# Binder design against a SPOR domain-containing protein

The target is a SPOR domain-containing protein from the Terrabacteria group.

Target sequence: MIETVDDTTWFVKRSADASPEAIIDRFGGGFRLRRFSLAESRRTQHGVFVSADAAETAWWRLRQKAR

Starting minibinder sequence: SEEEEELLEELGIESKEDAVDMIALMLVGYLEAQGEEVTESDIEELERKIDRNLIEFLKMQKEFEEQGEDGDFKKFAKKMLKKVLNS

This is the structural model for those sequences.
């Protein structure tokens, strides 16, 4: 699920009570997906997407992909 | 390969595999938003093409990020898609 933080920022969470796993923000006319960390400098980037929903979908696909 | 690693570091991406996945899923999201059906087989083909040309895709990613707020996501996504189709 995504949780609206403000007009330009969303959290990606497993449930309403869960800690955020990813953060989405507006960037370059798109929606930038990063791994969530309390420290901004530790938020690794995982792409820019056409919508917040697309960014959330991409996050769960990344989590499911085996290495 | 040294150029590849420098680009990955500049972009804050942990590995080549993460970069391929990131770019593939961005393109999948773009295609799905236009109403296209994208299968797992389609995703694997995208990944192979991106992997073969990774340095060029990373340069396009870097160019987009350097534009900041002035960036144009649709133009960027179309440029990458054109490269994939020509691969």
């Amino acid at each position: 699920m995504i949780e609206t933080v403000d007009d330009t920022t969303w959290f990606v969470k497993r449930s309403a009570d869960a800690s955020p796993e990813a953060i989405i923000d507006r960037f370059g006319g798109g929606f930038r997906l990063r791994r969530f960390s309390l420290a901004e400098s530790r938020r690794t980037q995982h792409g820019v997407f056409v919508s917040a929903d697309a960014a959330e979908t991409a996050w769960w696909r990344l989590r499911q992909k085996a290495r | 390969s040294e150029e590849e690693e420098e680009l990955l570091e500049e972009l804050g991406i942990e590995s080549k595999e993460d970069a391929v996945d990131m770019i593939a899923l961005m393109l999948v999201g773009y295609l799905e938003a236009q109403g296209e059906e994208v299968t797992e087989s389609d995703i694997e083909e995208l990944e192979r093409k991106i992997d073969r040309n990774l340095i060029e895709f990373l340069k396009m990613q870097k160019e987009f990020e350097e534009q900041g707020e002035d960036g144009d996501f649709k133009k960027f996504a179309k440029k990458m898609l054109k490269k994939v189709l020509n691969s």

Every structure and every effect on binding described here is a computational prediction, not a measurement.

## Round 1

The binder loop swap p.Gly12Gln has a positive predicted effect and gives us the current lead. Glycine only grazes target Thr44 and Gln45, whereas glutamine hydrogen-bonds to the backbone of target Ser41 and pairs backbone to backbone with Gln45. Binder Leu11 and Gln61 also gain hydrogen bonds to that residue, suggesting a better-anchored loop.

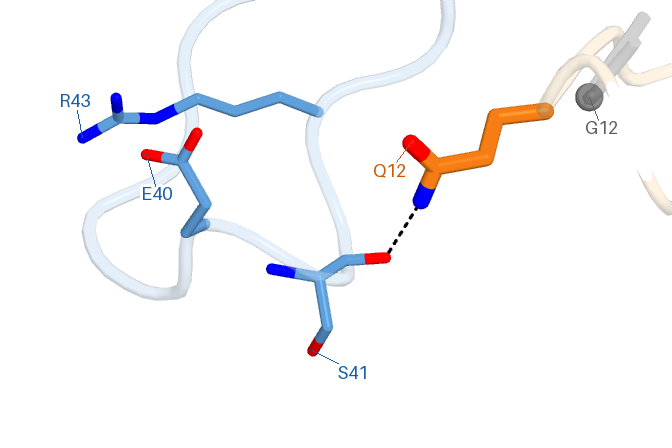
The swap p.Gly12Gln, old residue gray and new orange, with target Glu40, Ser41 and Arg43 in blue. These views use one predicted model apiece and draw its polar contacts as dashes; the discussion ignores those that don't recur across predictions.

## Round 2

For p.Leu25Glu with p.Gly29Asn, both in helix 2, the predicted effect is negative. In the lead, Leu25 rests against target Phe49, Ala58, Arg61 and Leu62, and Gly29 skims target Val50. The variant cannot be placed reliably; burying a charge or crowding the glycine site could be responsible.

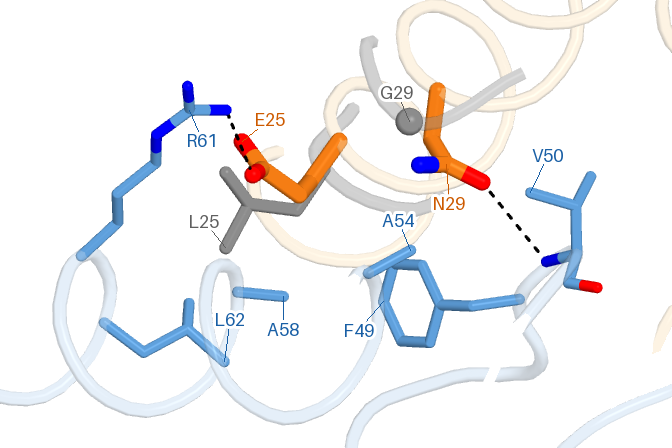
The swaps p.Leu25Glu and p.Gly29Asn among target Phe49, Val50, Ala58, Arg61 and Leu62.

## Round 3

Combining p.Met26Arg in helix 2 with p.Phe73Arg in helix 4 has a strongly negative predicted effect. Met26 covers target Val48 and Phe49, while Phe73 lies across target Gly29, Gly30 and Val48 to Val50. No dependable binding mode emerges, plausibly because this uncharged patch accommodates arginine poorly.

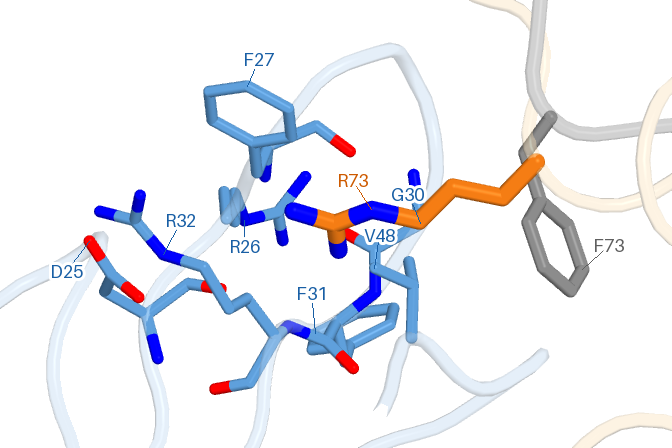
The swap p.Phe73Arg, superimposed on the earlier design's pose, near target Asp25, Phe27, Gly30 and Val48.

## Round 4

Pairing p.Asp18Glu in helix 2 with p.Phe73Arg gives a strongly negative predicted effect. Asp18 only brushes target His46, and the variant's placement is again uncertain. The recurring Arg73 is the likelier cause, although it is not tested alone.

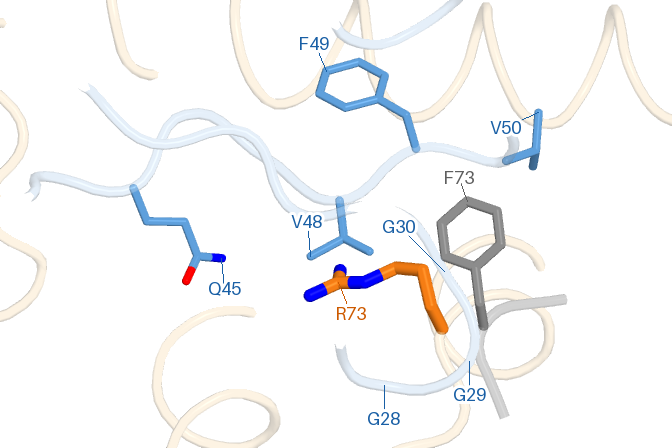
The swap p.Phe73Arg beside target Gly28 to Gly30 and Val48 to Val50.

## Round 5

With p.Gln12Glu, p.Glu47Asp and p.Asp72Ser, the predicted effect is negative. Position 47 in helix 3 keeps its salt bridge to target Lys65, and loop position 72 still grazes target Gly28. Glu12 loses the bond to target Ser41, perhaps because glutamate's side chain cannot donate a hydrogen bond. Binder Met26 and Phe73 also lose some packing.

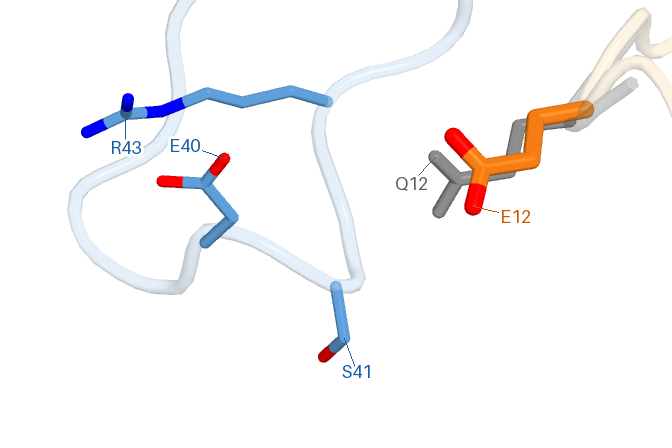
The swap p.Gln12Glu with target Glu40, Ser41 and Arg43.

## Round 6

Together, p.Asp18Ser, p.Leu25Phe and p.Met26Gln have a positive predicted effect and enter the current lead. Ser18 stays peripheral, and Phe25 packs against target Arg61 and Leu62, a narrower footprint than leucine's. Gln26 lies on target Gly47 and Phe49 and hydrogen-bonds to the Val48 backbone, while binder Glu14 gains a bond to target Thr44. An amide may suit this target strand, but its contribution is not isolated.

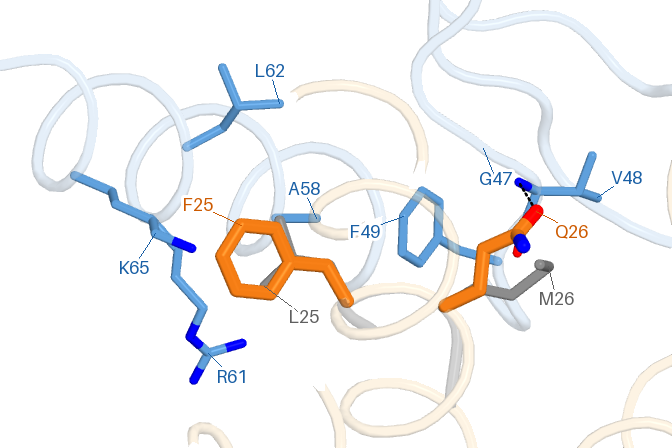
The swaps p.Leu25Phe and p.Met26Gln with target Gly47 to Phe49, Arg61 and Leu62.

## Round 7

The predicted effect of p.Gln67Gly, in helix 3, is positive, and the swap is kept. Neither residue contacts the target consistently. Binder Phe73 regains packing on target Gly29, lost in the previous round, so any benefit seems indirect.

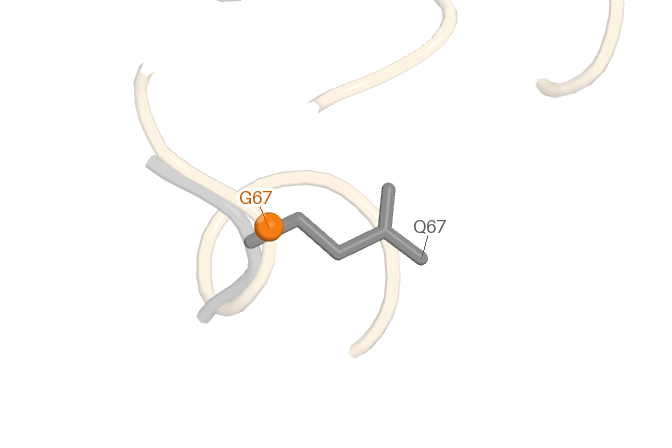
The swap p.Gln67Gly, with no target residue near enough to draw.

## Round 8

Introducing p.Glu32Arg, p.Glu69Trp and p.Asp72Arg has a strongly negative predicted effect. Glu32 in helix 2 forms a salt bridge with target Arg61, while loop positions 69 and 72 merely skim target Gly28. The variant has no trustworthy placement; repulsion between the arginines at binder 32 and target 61 is one plausible cause.

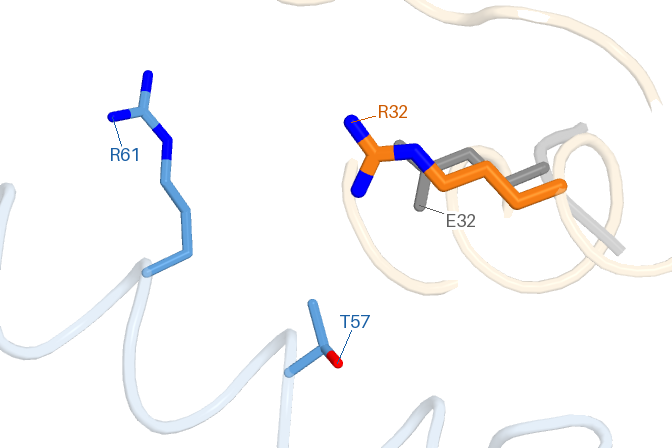
The swap p.Glu32Arg near target Thr57 and Arg61.

## Round 9

For p.Ile13Val and p.Gln34Met, the predicted effect is positive, so both carry forward. Loop position 13 still just brushes target Gln45, and position 34 in helix 2 makes no lasting contact. The contacts do not explain the gain.

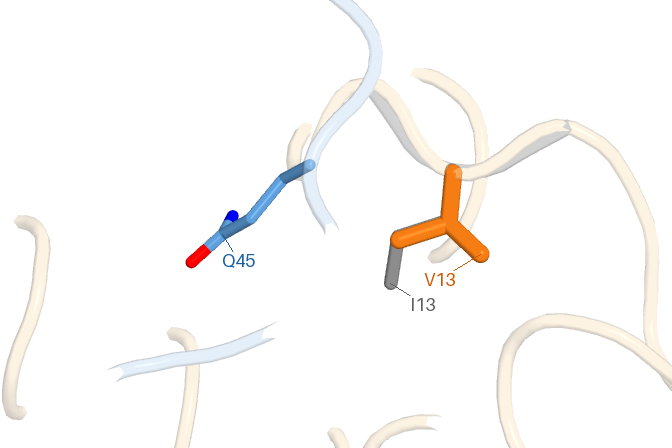
The swap p.Ile13Val beside target Gln45.

## Round 10

The swaps p.Val28Ala and p.Leu85Glu have a positive predicted effect and join the current lead. Position 28 in helix 2 still grazes target Arg61, and position 85 in helix 4 stays off the interface. Binder Ile43 now packs against that arginine, possibly because the smaller alanine leaves room.

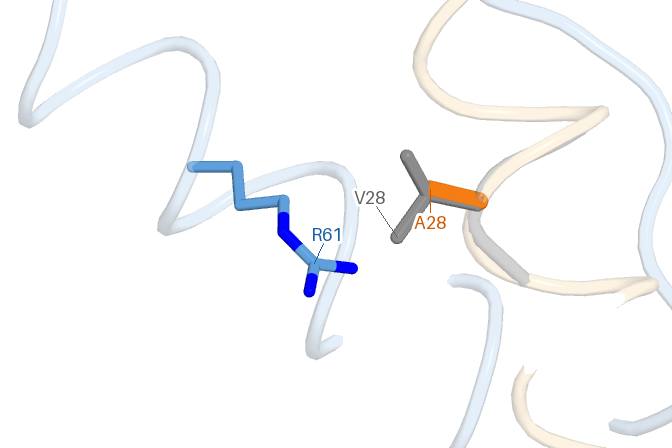
The swap p.Val28Ala next to target Arg61.

## Round 11

With p.Asp21Ala in helix 2 and p.Gln61Val in helix 3, the predicted effect is negative. Asp21 packs against target Lys65 and forms a salt bridge with it, whereas alanine hardly reaches it. Binder position 61 makes only glancing contacts either way, so the lost charge pair is the likelier explanation.

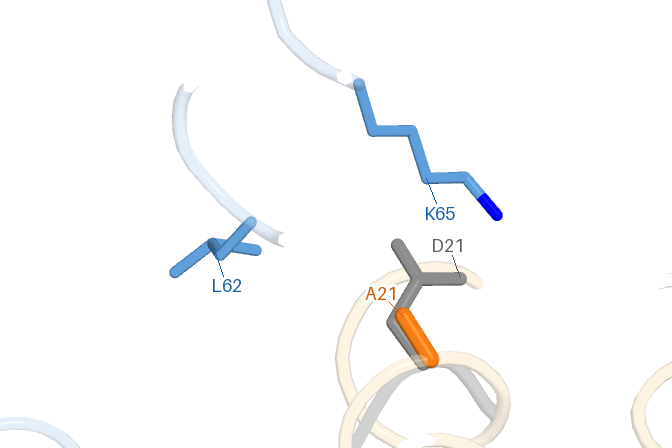
The swap p.Asp21Ala with target Leu62 and Lys65.

## Round 12

Making p.Leu11Phe in helix 1 alongside p.Phe25His has a strongly negative predicted effect. Position 11 loses its backbone hydrogen bond to target Gln45. His25 keeps target Arg61 but loses Leu62, which may favor a less polar partner. Binder Tyr30 also loses its bond to the target Val48 backbone, so the damage appears distributed.

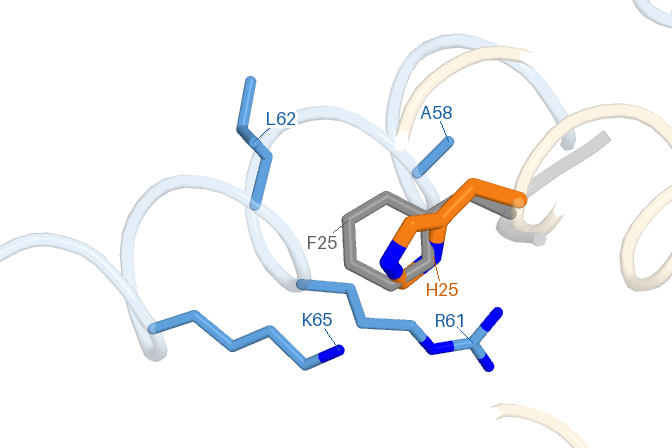
The swap p.Phe25His among target Ala58, Arg61, Leu62 and Lys65.

## Round 13

The predicted effect of p.Leu11Gln, p.Gln12Ser and p.Gln26Val is strongly negative. Positions 11 and 12 keep their backbone bonds to target Gln45, but the shorter Ser12 loses target Ser41. Val26 still packs, yet has no polar side chain to bond with the target Val48 backbone, and binder Tyr30 loses its bond there too. These missing hydrogen bonds probably contribute.

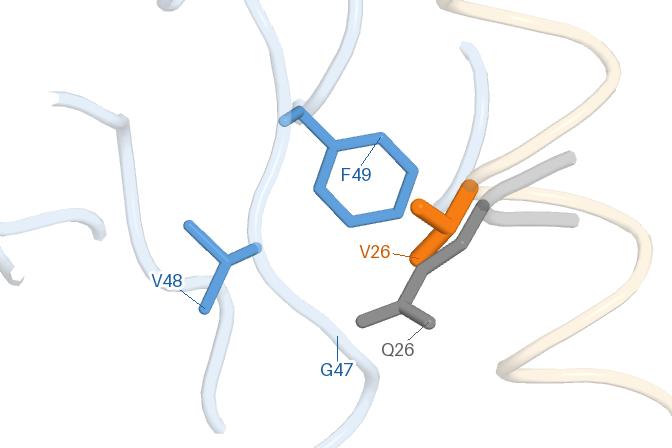
The swap p.Gln26Val against target Gly47, Val48 and Phe49.

## Round 14

On its own, p.Phe64Ile in helix 3 has a strongly negative predicted effect. Phenylalanine nestles against target Phe27, Gly28 and Val48, while isoleucine only grazes Gly28 and Val48. Binder Gln26, Tyr30 and Phe73 lose contacts as well, suggesting that the broad ring helps seat the surrounding interface.

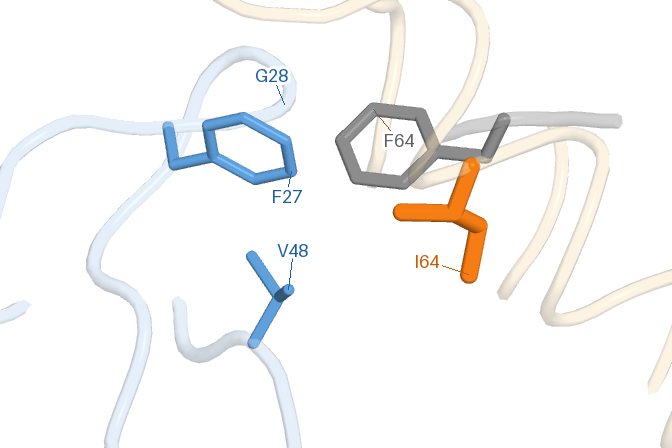
The swap p.Phe64Ile with target Phe27, Gly28 and Val48.

## Round 15

Combining p.Glu4Leu, p.Ser18Asp and p.Ala77Met gives a positive predicted effect and a new current lead. Position 4 in helix 1 stays off the interface, the restored Asp18 brushes target His46 and Leu62, and Met77 in helix 4 just reaches target Val48. Binder Phe25 adds packing on target Phe49 and Ala58, and binder Gln26 on Val48. This closer fit may outweigh the loss of binder Tyr30's hydrogen bond.

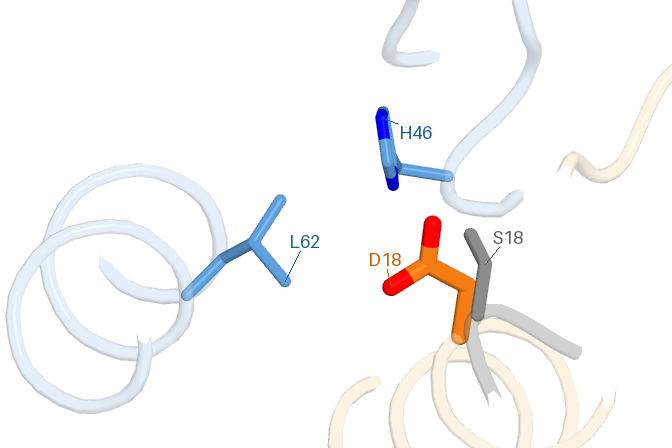
The swap p.Ser18Asp near target His46 and Leu62.

## Round 16

For the loop swap p.Gly71Ser, the predicted effect is about neutral, and the lead is unchanged. Both residues skim target Gly28. Binder Glu14 loses its salt bridge to target Arg35, and binder Phe73 its backbone bond to Gly28, without evident cost.

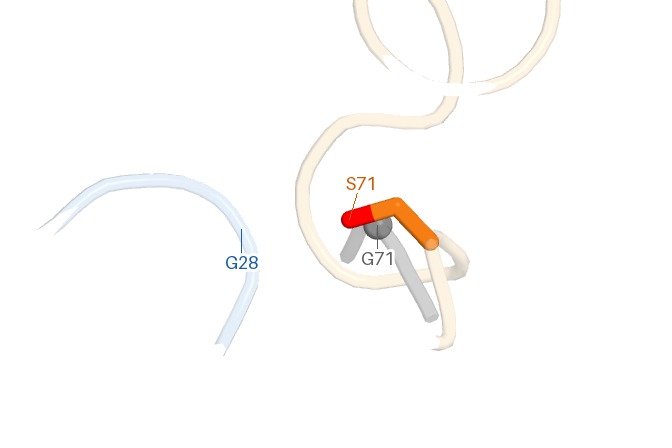
The swap p.Gly71Ser beside target Gly28.

## Round 17

The swap p.Phe73Gln has a roughly neutral predicted effect and is not adopted. Glutamine keeps the backbone bond to target Gly28 and the packing on Gly30 and Val50. It gives up the ring's other packing but hydrogen-bonds to the target Val48 backbone, which may compensate. An aromatic ring thus appears optional here.

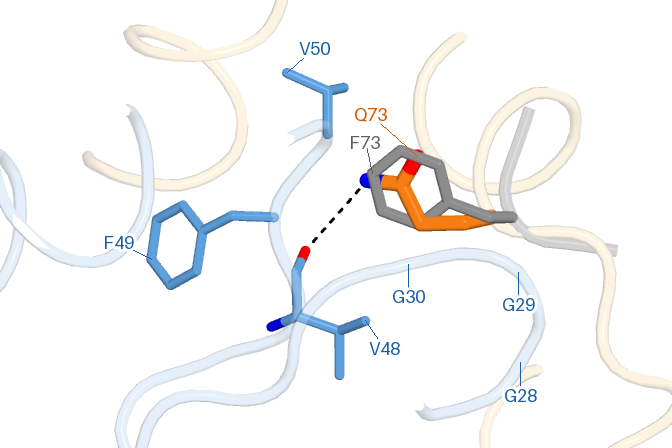
The swap p.Phe73Gln with target Gly28 to Gly30 and Val48 to Val50.

## Round 18

Together, p.Gln12Gly, p.Glu47Lys and p.Glu85Leu have a negative predicted effect. Gln12, which by now lacks its bond to target Ser41, pairs with the target Gln45 backbone, and glycine does likewise. Position 85 remains out of contact. Lys47 replaces a salt bridge with a like charge beside target Lys65, a likely penalty, though the two reversions may also matter.

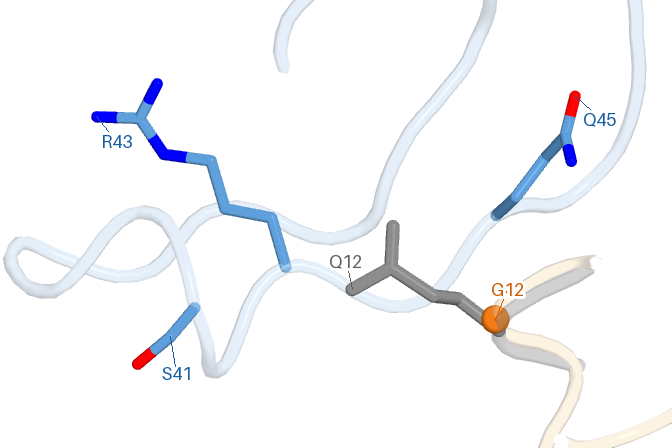
The swap p.Gln12Gly near target Ser41, Arg43 and Gln45.

## Round 19

For p.Gln26Trp with p.Gly29Phe, the predicted effect is strongly negative. Gln26 fits along target Gly47 to Phe49 and bonds to the backbone there, while Gly29 lightly touches target Val50 and Ala54. The variant finds no reliable placement, probably because large rings overfill this space.

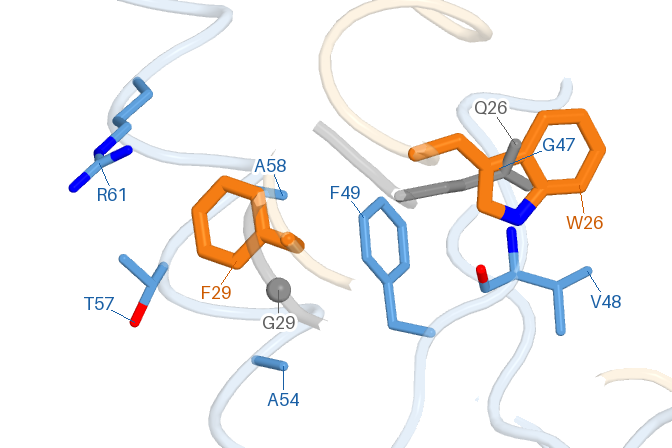
The swaps p.Gln26Trp and p.Gly29Phe with target Gly47 to Phe49, Ala54 and Ala58.

## The resulting design

The best design is the lead from round 15, predicted to be far better than the start. It carries p.Glu4Leu, p.Gly12Gln, p.Ile13Val, p.Leu25Phe, p.Met26Gln, p.Val28Ala, p.Gln34Met, p.Gln67Gly, p.Ala77Met and p.Leu85Glu.

Final sequence: SEELEELLEELQVESKEDAVDMIAFQLAGYLEAMGEEVTESDIEELERKIDRNLIEFLKMQKEFEEGGEDGDFKKFMKKMLKKVENS

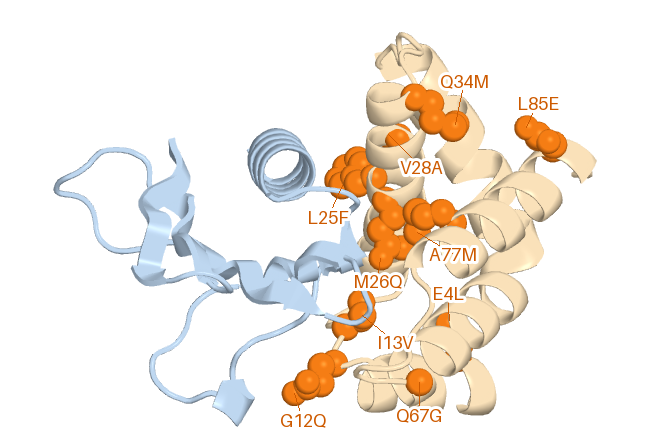
The final complex, target pale blue and binder pale orange, with side chains that differ from the start as orange spheres.

## What this target wants

The predictions favor a closely packed center: an aromatic ring at binder position 64 against target Phe27, Gly28 and Val48, a hydrophobic residue at 25 against the target helix around Leu62, and glutamine at 26 to pack and bond along the target's Val48 strand. Binder position 73 accepts phenylalanine or glutamine.

Around this center, they favor acidic residues at binder 21 and 47 for target Lys65, and at binder 32 for target Arg61. Binder Leu11 and Gln12 hold target Gln45 through their backbones.

The predictions argue against isoleucine at binder 64 and, on evidence from combined swaps only, against arginine at 26 or 73, glutamate or histidine at 25, valine or tryptophan at 26, enlarging Gly29, and positive charge at 32 or 47.